Editing a nanobody against a Myxococcota serine protease

The target is a serine protease from Myxococcota, possibly a single domain of it: MYDPVCGCDGQTYSNACVAASHGVSVASEGACVPVAQEGESCGGFVAGPPPVCAEGLYCSYAIDDVCGFADAPGTCLQKPEFCTKEYSPVCGCDGYTYGNACEAAAGGTSVLHKGKCRPN

The starting nanobody, numbered sequentially along its chain, is: QVKLQESGGGLVQPGGSLRLSCASSVPISSLLAMGWYRQAPGKQRELVAGILFTGLIEYADSVKGRFTISRDDAKNTVFLQMNSLTTEDTAVYYCNAKLFPGGNIYYYWGQGTQVTVSS

A model of the two together, with the target as the first chain:
């Protein structure tokens, strides 16, 4: 039976019984989500769960990739610790307006477009 | 977690039409994007149409002019109107939702609905 689980060892098993046969406890239901390091690809259309970035990083998309909604992958980048106070507003992929692109990145998001997000 | 329920698949003759629906367990206004993918036997799952939270739409070249994606936020539902169907459109169609929490993109899938275009 294929009912994948993610083991506590970080490996995907075809079901909980298979994980138990390897002496591994189940950490979560579903296949393990791969973790990408700085500079590695994140998101995108892959066979399993798309990779997520390691703690402290975020999945950065080029503006032409439109937040990855059509399956372009991003790149894991460090969130900046400091940003200037320049006011050059952008709309983030999370739907929030930021004072500039650096502030969007510090919040863990890429830029959807220049300018404030449109009001609903 | 986001749960998706497709409906509307079936058997149709070439040149016919079908309308697929996908109901979301969460407000679709809270998602980055929703869309439709399809997988024919022996082929990779491919994007058919996607709609961003802003309303921006993307179609695969093979369906442009024949398929229309739309959304109804009040019903938490996305639709795919499929017109002028051909046998090459035969596939399992999957609803997809994308969520962008904490700087990462997460994909959620429905169970799929079979569309068969046959004489």
């Amino acid at each position: 039976m294929y009912d994948p689980v993610c083991g506590c060892d970080g490996q995907t098993y075809s079901n909980a019984c298979v994980a138990a046969s390897h002496g591994v406890s189940v950490a979560s239901e579903g296949a393990c989500v791969p973790v990408a390091q700085e500079g590695e690809s994140c998101g995108g259309f892959v066979a399993g769960p798309p990779p997520v970035c390691a703690e402290g990083l975020y999945c950065s998309y080029a503006i032409d990739d439109v937040c990855g909604f059509a399956d372009a992958p991003g790149t894991c980048l460090q969130k900046p610790e400091f940003c200037t106070k320049e006011y050059s507003p952008v709309c983030g992929c999370d739907g929030y307006t930021y004072g500039n692109a650096c502030e969007a990145a510090a919040g863990g998001t890429s830029v959807l477009h220049k300018g404030k997000c449109r009001p609903n | 977690q986001v749960k998706l329920q497709e409906s509307g698949g079936g058997l149709v003759q070439p040149g016919g039409s079908l309308r697929l629906s996908c109901a979301s367990s969460v407000p679709i206004s809270s998602l980055l994007a929703m869309g439709w993918y399809r997988q024919a036997p022996g082929k990779q799952r491919e994007l058919v149409a996607g709609i961003l939270f802003t309303g921006l739409i993307e179609y695969a070249d093979s369906v442009k002019g024949r398929f229309t994606i739309s959304r109804d936020d009040a019903k938490n539902t996305v639709f795919l109107q499929m017109n002028s169907l051909t046998t090459e459109d035969t596939a399992v169609y999957y609803c997809n939702a994308k969520l962008f929490p904490g700087g990462n993109i997460y994909y959620y899938w429905g169970q799929g609905t079979q569309v068969t275009v046959s004489s």

All structures and binding effects here are computed estimates, and none has been tested experimentally.

1. The first edit is Asn104Gln, in the binder's CDR3 loop. In the starting design, our initial reference, Asn104 rests against target Val52 and hydrogen-bonds to the backbone of target Cys53. Our calculations indicate that the edit disfavors complex formation. The variant cannot be placed reliably, so its contacts are unknown, but an extra methylene may carry the amide past its backbone partner.

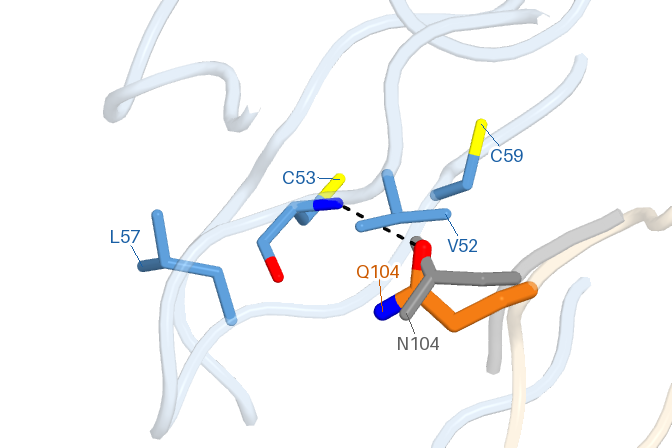
Asn104Gln near target Val52 and Cys53, with the old side chain gray, the new one orange and target residues blue. These views use one predicted model apiece and draw its polar contacts as dashes; the text counts only contacts that most of the models share.

2. Leu52Met changes a CDR2 residue that lies against target Phe69. Versus the reference, this variant is predicted to be the stronger binder, and it becomes the new reference. Methionine keeps that contact and adds target Val66, Cys67 and Leu112, while binder Leu32 and Phe53 give up contacts with the latter two. A flexible, unbranched chain probably fits this nonpolar patch better.

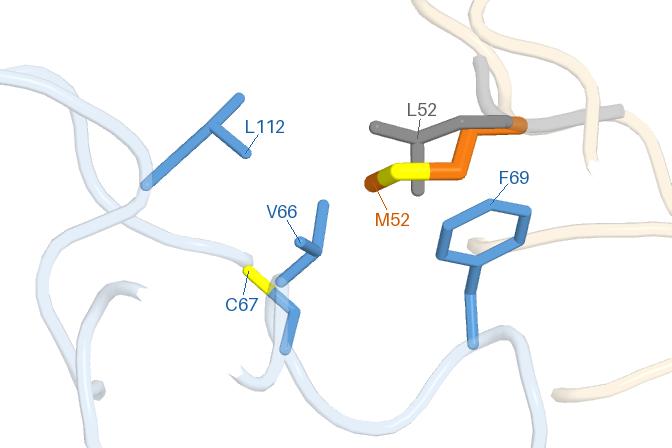
Leu52Met among target Val66, Cys67, Phe69 and Leu112.

3. Glu58Asn shortens and neutralizes a CDR2 side chain touching target Phe69 and Ala70. The predicted consequence is that binding holds, and the reference stays. Asparagine touches the same two residues, which suggests that the negative charge contributes little here.

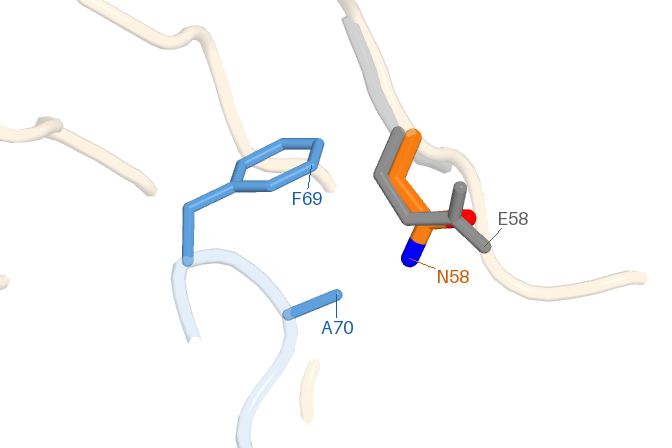
Glu58Asn beside target Phe69 and Ala70.

4. Gly103Met adds a side chain in CDR3, where the glycine backbone hydrogen-bonds to the backbone of target Cys59. We note this edit as a much worse binder by prediction. Methionine finds no lasting partner, and binder Phe100 loses target Thr109. The loop may need glycine's small size or backbone freedom to lie properly against the target.

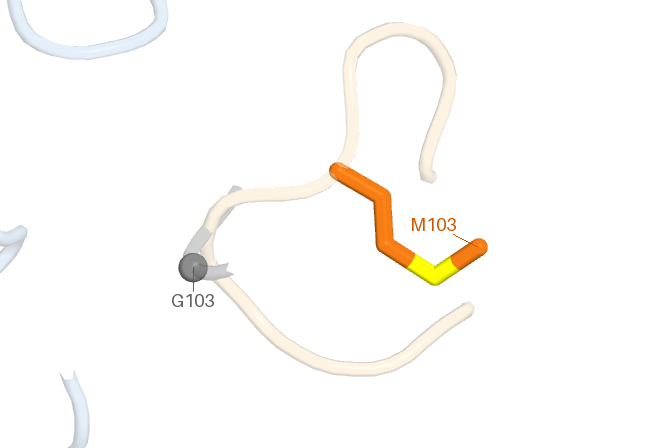
Gly103Met, with the old binder laid onto the new pose and no target residue near enough to draw.

5. Tyr107Phe removes a hydroxyl from CDR3. The tyrosine sits against target Phe45 and Pro50 and hydrogen-bonds to target Asp71. In the model, the variant looks like a worse binder than the reference. Phenylalanine preserves both ring contacts but cannot donate a hydrogen bond to the carboxylate, which is the likely cost.

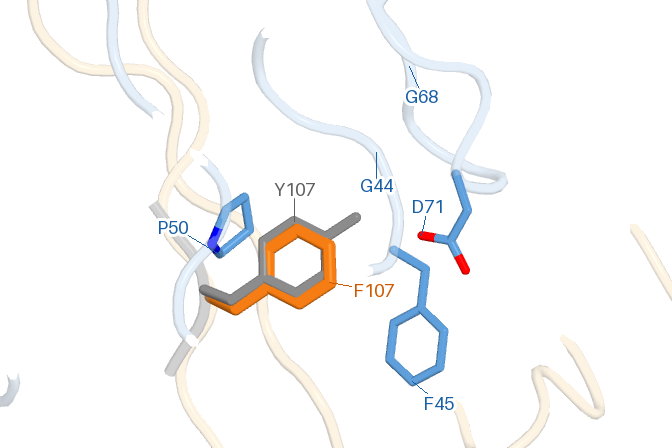
Tyr107Phe with target Phe45, Pro50 and Asp71.

6. Met52Phe and Lys98Thr come together. Met52 touches target Val66, Cys67, Phe69 and Leu112. Lys98, in CDR3, lies against target Phe69, hydrogen-bonds to its backbone and forms a salt bridge with target Asp71. When modeled, the pair appears to impair binding severely. No dependable pose emerges. Threonine cannot form the salt bridge and a rigid ring may fit poorly at 52, but the two effects cannot be separated.

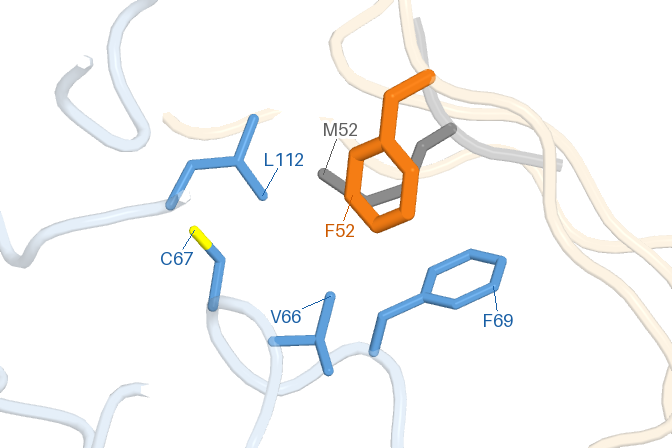
Met52Phe with target Val66, Cys67, Phe69 and Leu112.

7. Leu32Phe in CDR1 is paired with Phe100His in CDR3. Leu32 only grazes target Cys67 and Cys93, while Phe100 contacts target Tyr61, Cys93 and Thr109. Our calculations indicate that the pair favors complex formation, and both edits enter the reference. Phe32 settles against target Cys67 and Phe69. His100 contacts target Tyr61, Cys67 and Cys93 and hydrogen-bonds to the Cys67 backbone. Nearby, binder Phe53 trades target Gly95 for Leu112, Met52 loses target Cys67, and Glu58 loses target Ala70. Fuller packing, the new hydrogen bond or both could explain the gain.

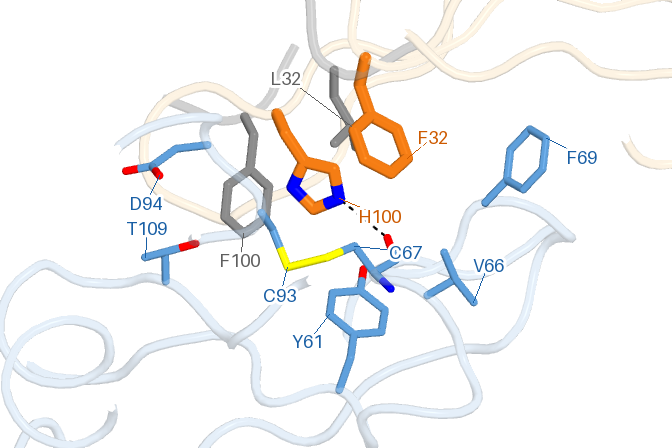
Phe100His and Leu32Phe around target Tyr61, Cys67, Phe69 and Cys93.

8. Ser29Glu alters a CDR1 residue with no persistent contact, and Tyr106Ile replaces a CDR3 ring resting on target Val52. Versus the reference, the variant is expected to bind about equally well, and neither edit is kept. Glu29 brushes target Asn120, Ile106 makes no stable contact, and binder Asn104 loses its hydrogen bond. Binder Tyr107 gains target Phe45, perhaps offsetting these losses.

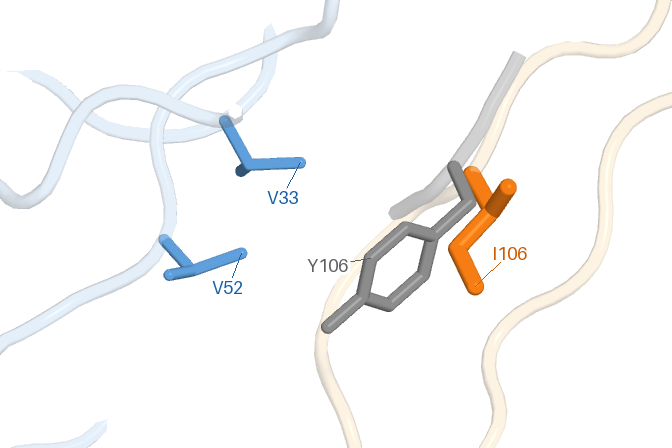
Tyr106Ile near target Val33 and Val52.

9. Ile105Val trims one carbon from a CDR3 side chain that leans on target Gly43. The computed consequence is that binding worsens. Valine only skims target Gly43, Pro50 and Tyr61, and binder Leu47 loses target Ala70, although Gly103 regains its backbone bond to target Cys59. Isoleucine's extra reach probably helps it meet a glycine, which offers only backbone to pack against.

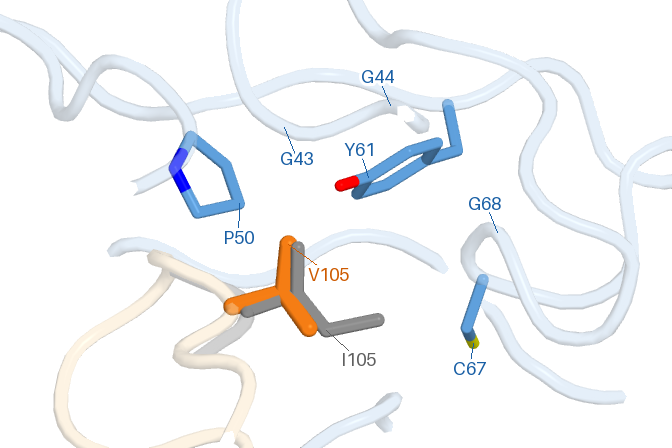
Ile105Val near target Gly43, Pro50 and Tyr61.

10. Met52Trp puts the largest side chain where methionine meets target Val66, Phe69 and Leu112. Our note on this edit is that much weaker binding is predicted. The variant has no trustworthy placement. With methionine preferred over leucine and both aromatic variants faring badly, the site seems to suit a slender, adaptable chain.

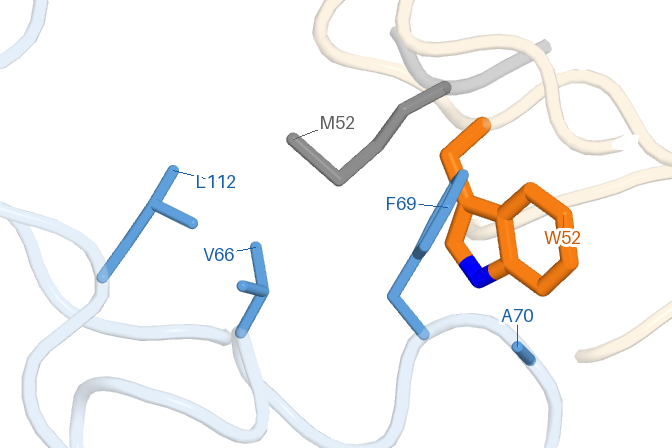
Met52Trp with target Val66, Phe69, Ala70 and Leu112.

11. Tyr107Phe returns, now on the reference carrying Phe32 and His100. Here the tyrosine touches target Pro50 and hydrogen-bonds to target Asp71. The modeled variant again looks like a worse binder. Phenylalanine contacts both target Phe45 and Pro50, so added ring packing apparently does not repay the missing hydrogen bond.

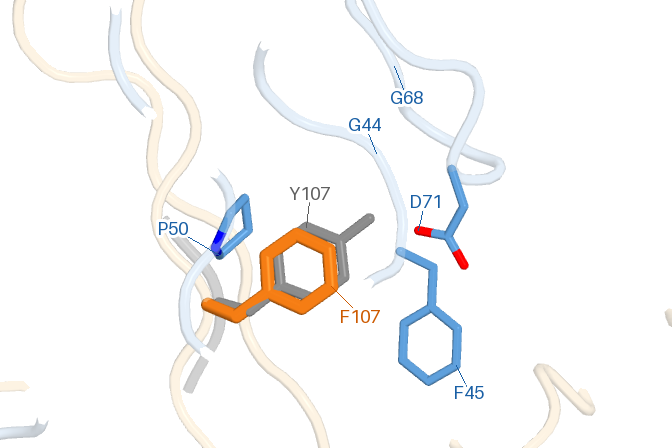
Tyr107Phe beside target Phe45, Pro50 and Asp71.

12. Ile51Tyr and Phe53Leu both lie in CDR2, where Ile51 scarcely reaches target Phe69 and Phe53 rests on target Leu112. Modeled together, they appear to leave binding about unchanged, and the reference stands. Each new residue only grazes its predecessor's partner. Binder Ala33 loses target Phe69, but Leu56 gains target Val66, Glu58 gains target Ala70, and Lys98 bonds to the target Phe69 backbone. These shifts may cancel out.

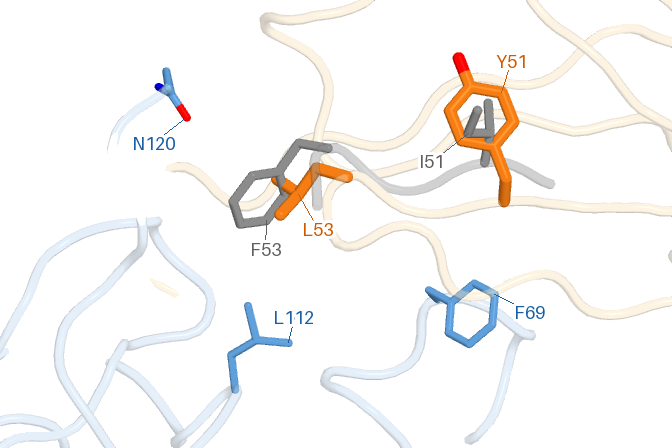
Phe53Leu and Ile51Tyr with target Phe69, Leu112 and Asn120.

13. Lys98Asp reverses the charge of the residue that forms a salt bridge with target Asp71. Our calculations indicate that this strongly disfavors complex formation. The new contacts cannot be established, but the edit would replace an attractive pair with two neighboring carboxylates, which should repel.

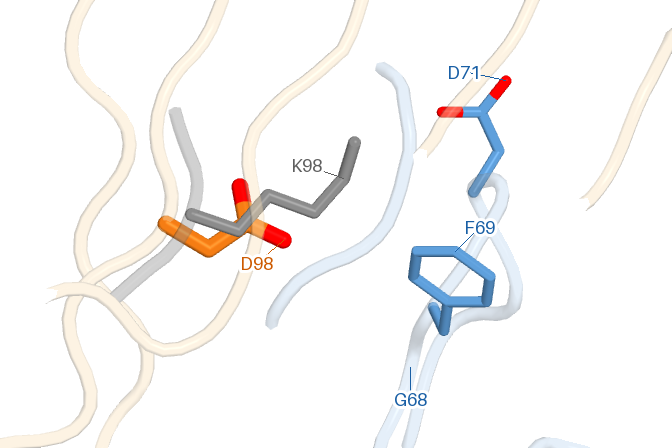
Lys98Asp with target Gly68, Phe69 and Asp71.

14. Phe53Leu is combined with Tyr107Phe. Phe53 touches target Leu112, while Tyr107 touches target Pro50 and bonds to target Asp71. Versus the reference, the variant is predicted to be the weaker binder. Leu53 has no steady partner, and Phe107 lies against target Phe45 and Pro50. Binder Leu56 and Glu58 gain contacts, but target Asp71 loses both the tyrosine's hydrogen bond and the salt bridge from binder Lys98. Judging by its solo trials, Tyr107Phe may be enough to explain the decline.

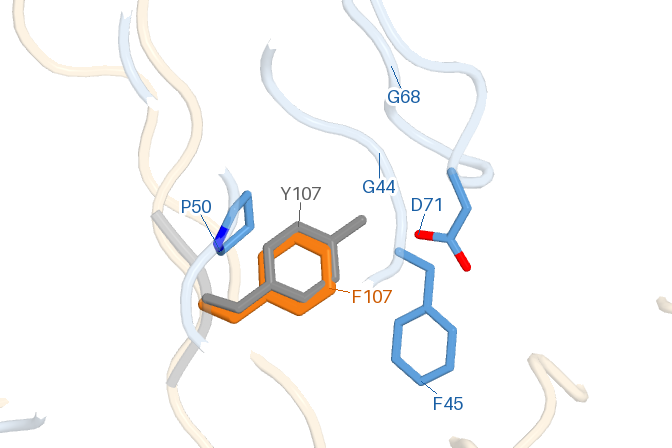
Tyr107Phe amid target Gly44, Phe45, Pro50 and Asp71.

15. Gly103Asp replaces a glycine that, in this reference, lightly touches target Cys59, Tyr61, Asp94, Gly108 and Thr109. The predicted consequence is that binding worsens sharply. Asp103 makes backbone hydrogen bonds with target Cys59 and Gly108, yet binder Leu47, His100 and Ile105 lose target Ala70, Tyr61 and Gly43, respectively. Accommodating a side chain probably displaces the loop, so local bonds come at the expense of the wider fit.

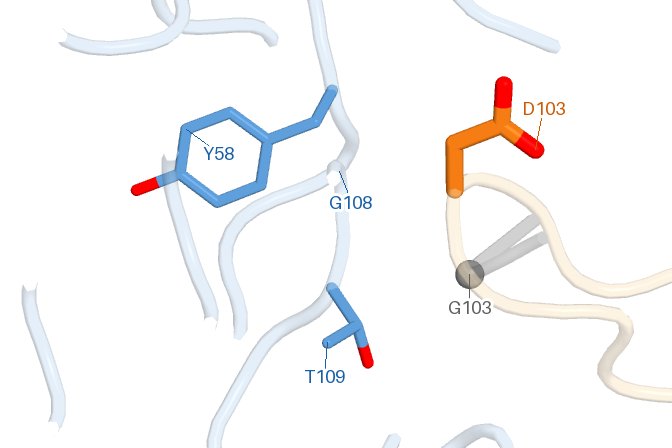
Gly103Asp near target Tyr58, Gly108 and Thr109.

16. Phe53Ala removes the ring on target Leu112, and Gly103Thr replaces the same lightly touching glycine. We mark this pair as a far worse binder by prediction. Ala53 only brushes target Asn120. Thr103 contacts target Tyr58 and Gly108, with a backbone bond to the latter, but the surrounding contacts lost with Asp103 vanish again. That repetition points toward position 103, though Phe53Ala may contribute.

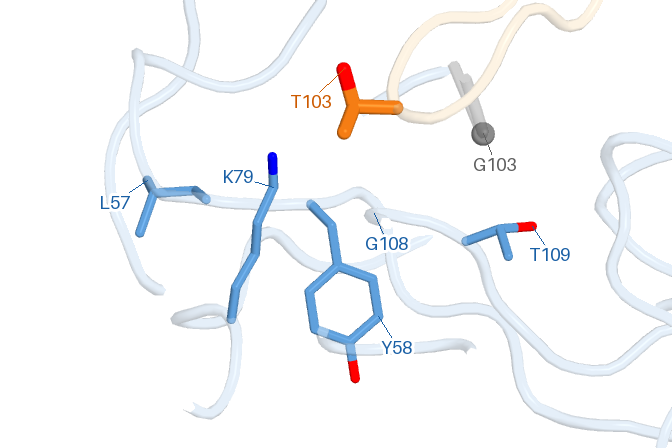
Gly103Thr near target Tyr58, Gly108 and Thr109.

17. Ile105Arg accompanies Tyr107Phe. Ile105 lies on target Gly43, and Tyr107 engages target Pro50 and Asp71. When modeled, the pair appears to impair binding greatly, and the bound arrangement is uncertain. The drop exceeds that of Tyr107Phe alone, suggesting that a long, charged side chain at 105 adds a penalty.

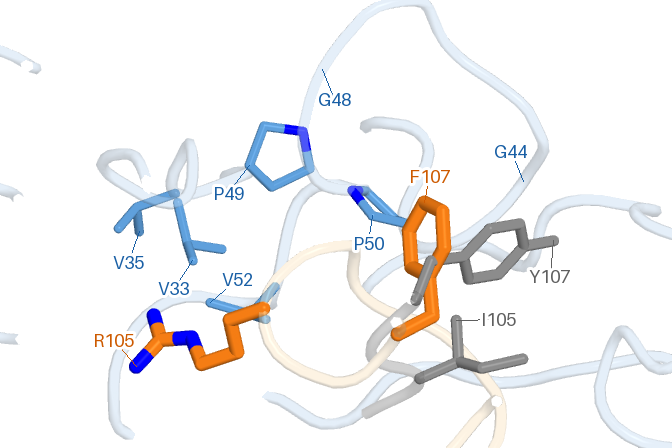
Tyr107Phe and Ile105Arg, with the variant laid onto the earlier design's pose, near target Gly44, Pro49, Pro50 and Val52.

18. Glu58Asn is paired with Pro101Arg. Glu58 touches target Phe69, while Pro101 in CDR3 has no regular partner. Our calculations indicate that the pair favors complex formation, and it becomes the reference. Asn58 keeps target Phe69, and Arg101 makes no lasting contact. Binder Phe53 regains target Gly95 and Gly103 its backbone bond to target Cys59, while Leu47 and Ile105 lose their contacts. Glu58Asn alone is neutral on an earlier reference, hinting at a role for Arg101 or the combination, but the contacts do not clearly explain the gain.

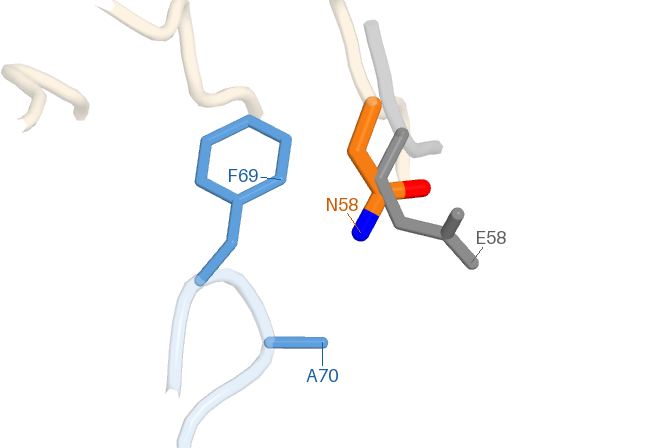
Glu58Asn with target Phe69 and Ala70.

19. Phe53Asn and Lys98Asn replace the ring on target Gly95 and Leu112 and the lysine paired with target Asp71. Versus the reference, the variant is predicted to be much the weaker binder. Neither asparagine holds a contact. Binder Phe32 picks up target Leu112, and Tyr107 moves its hydrogen bond from target Asp71 to the target Gly44 backbone. Stripping that aspartate of partners is a plausible cause, although neither edit is isolated.

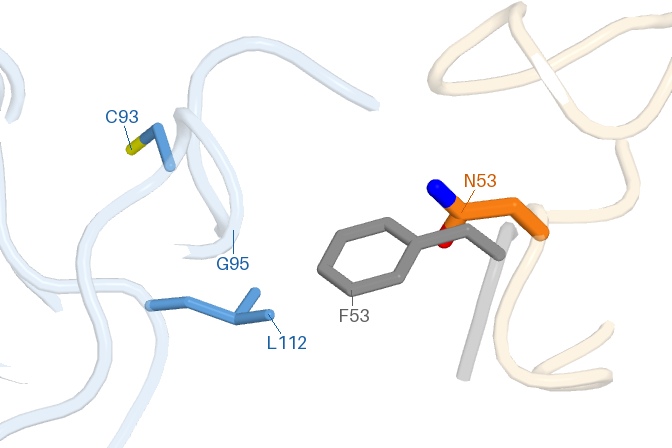
Phe53Asn near target Cys93, Gly95 and Leu112.

The best design overall comes from trial 18 and carries Leu32Phe, Leu52Met, Glu58Asn, Phe100His and Pro101Arg. It is predicted to bind far better than the start, and its interface is modeled with confidence.

Its sequence is: QVKLQESGGGLVQPGGSLRLSCASSVPISSLFAMGWYRQAPGKQRELVAGIMFTGLINYADSVKGRFTISRDDAKNTVFLQMNSLTTEDTAVYYCNAKLHRGGNIYYYWGQGTQVTVSS

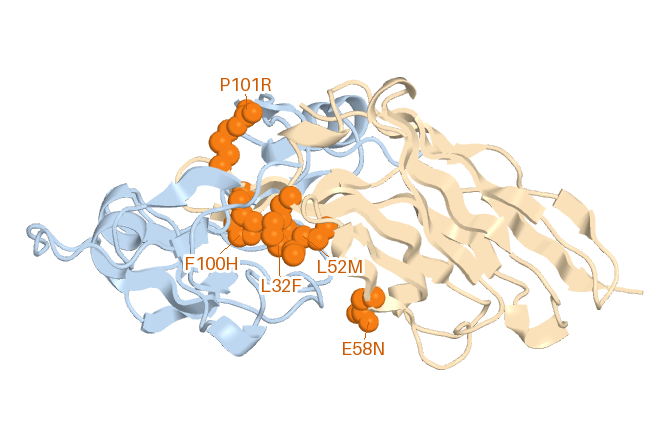
The final complex, with the target pale blue, the binder pale orange and side chains that differ from the start as orange spheres.

The predictions favor a binder that covers the nonpolar patch around target Phe69 and supplies polar partners to target Asp71. For the patch, they favor flexible methionine at 52 and, as a pair, phenylalanine at 32 with histidine at 100, which bonds to the target Cys67 backbone. For the aspartate, they favor positively charged Lys98 and the hydroxyl of Tyr107. The binder's unedited framework also takes part: Tyr37 bonds to the same aspartate and joins Arg45 and Trp109 against target Phe45.

Along CDR3, the predictions favor glycine at 103, the short amide of asparagine at 104 and isoleucine at 105. Asn58 and Arg101 are favored together, while positions 29, 51, 53 and 106 tolerate some paired changes. The edits expected to weaken binding, and so to avoid, are a bulky ring at 52, loss of the positive charge at 98, a side chain at 103 and removal of the hydroxyl at 107.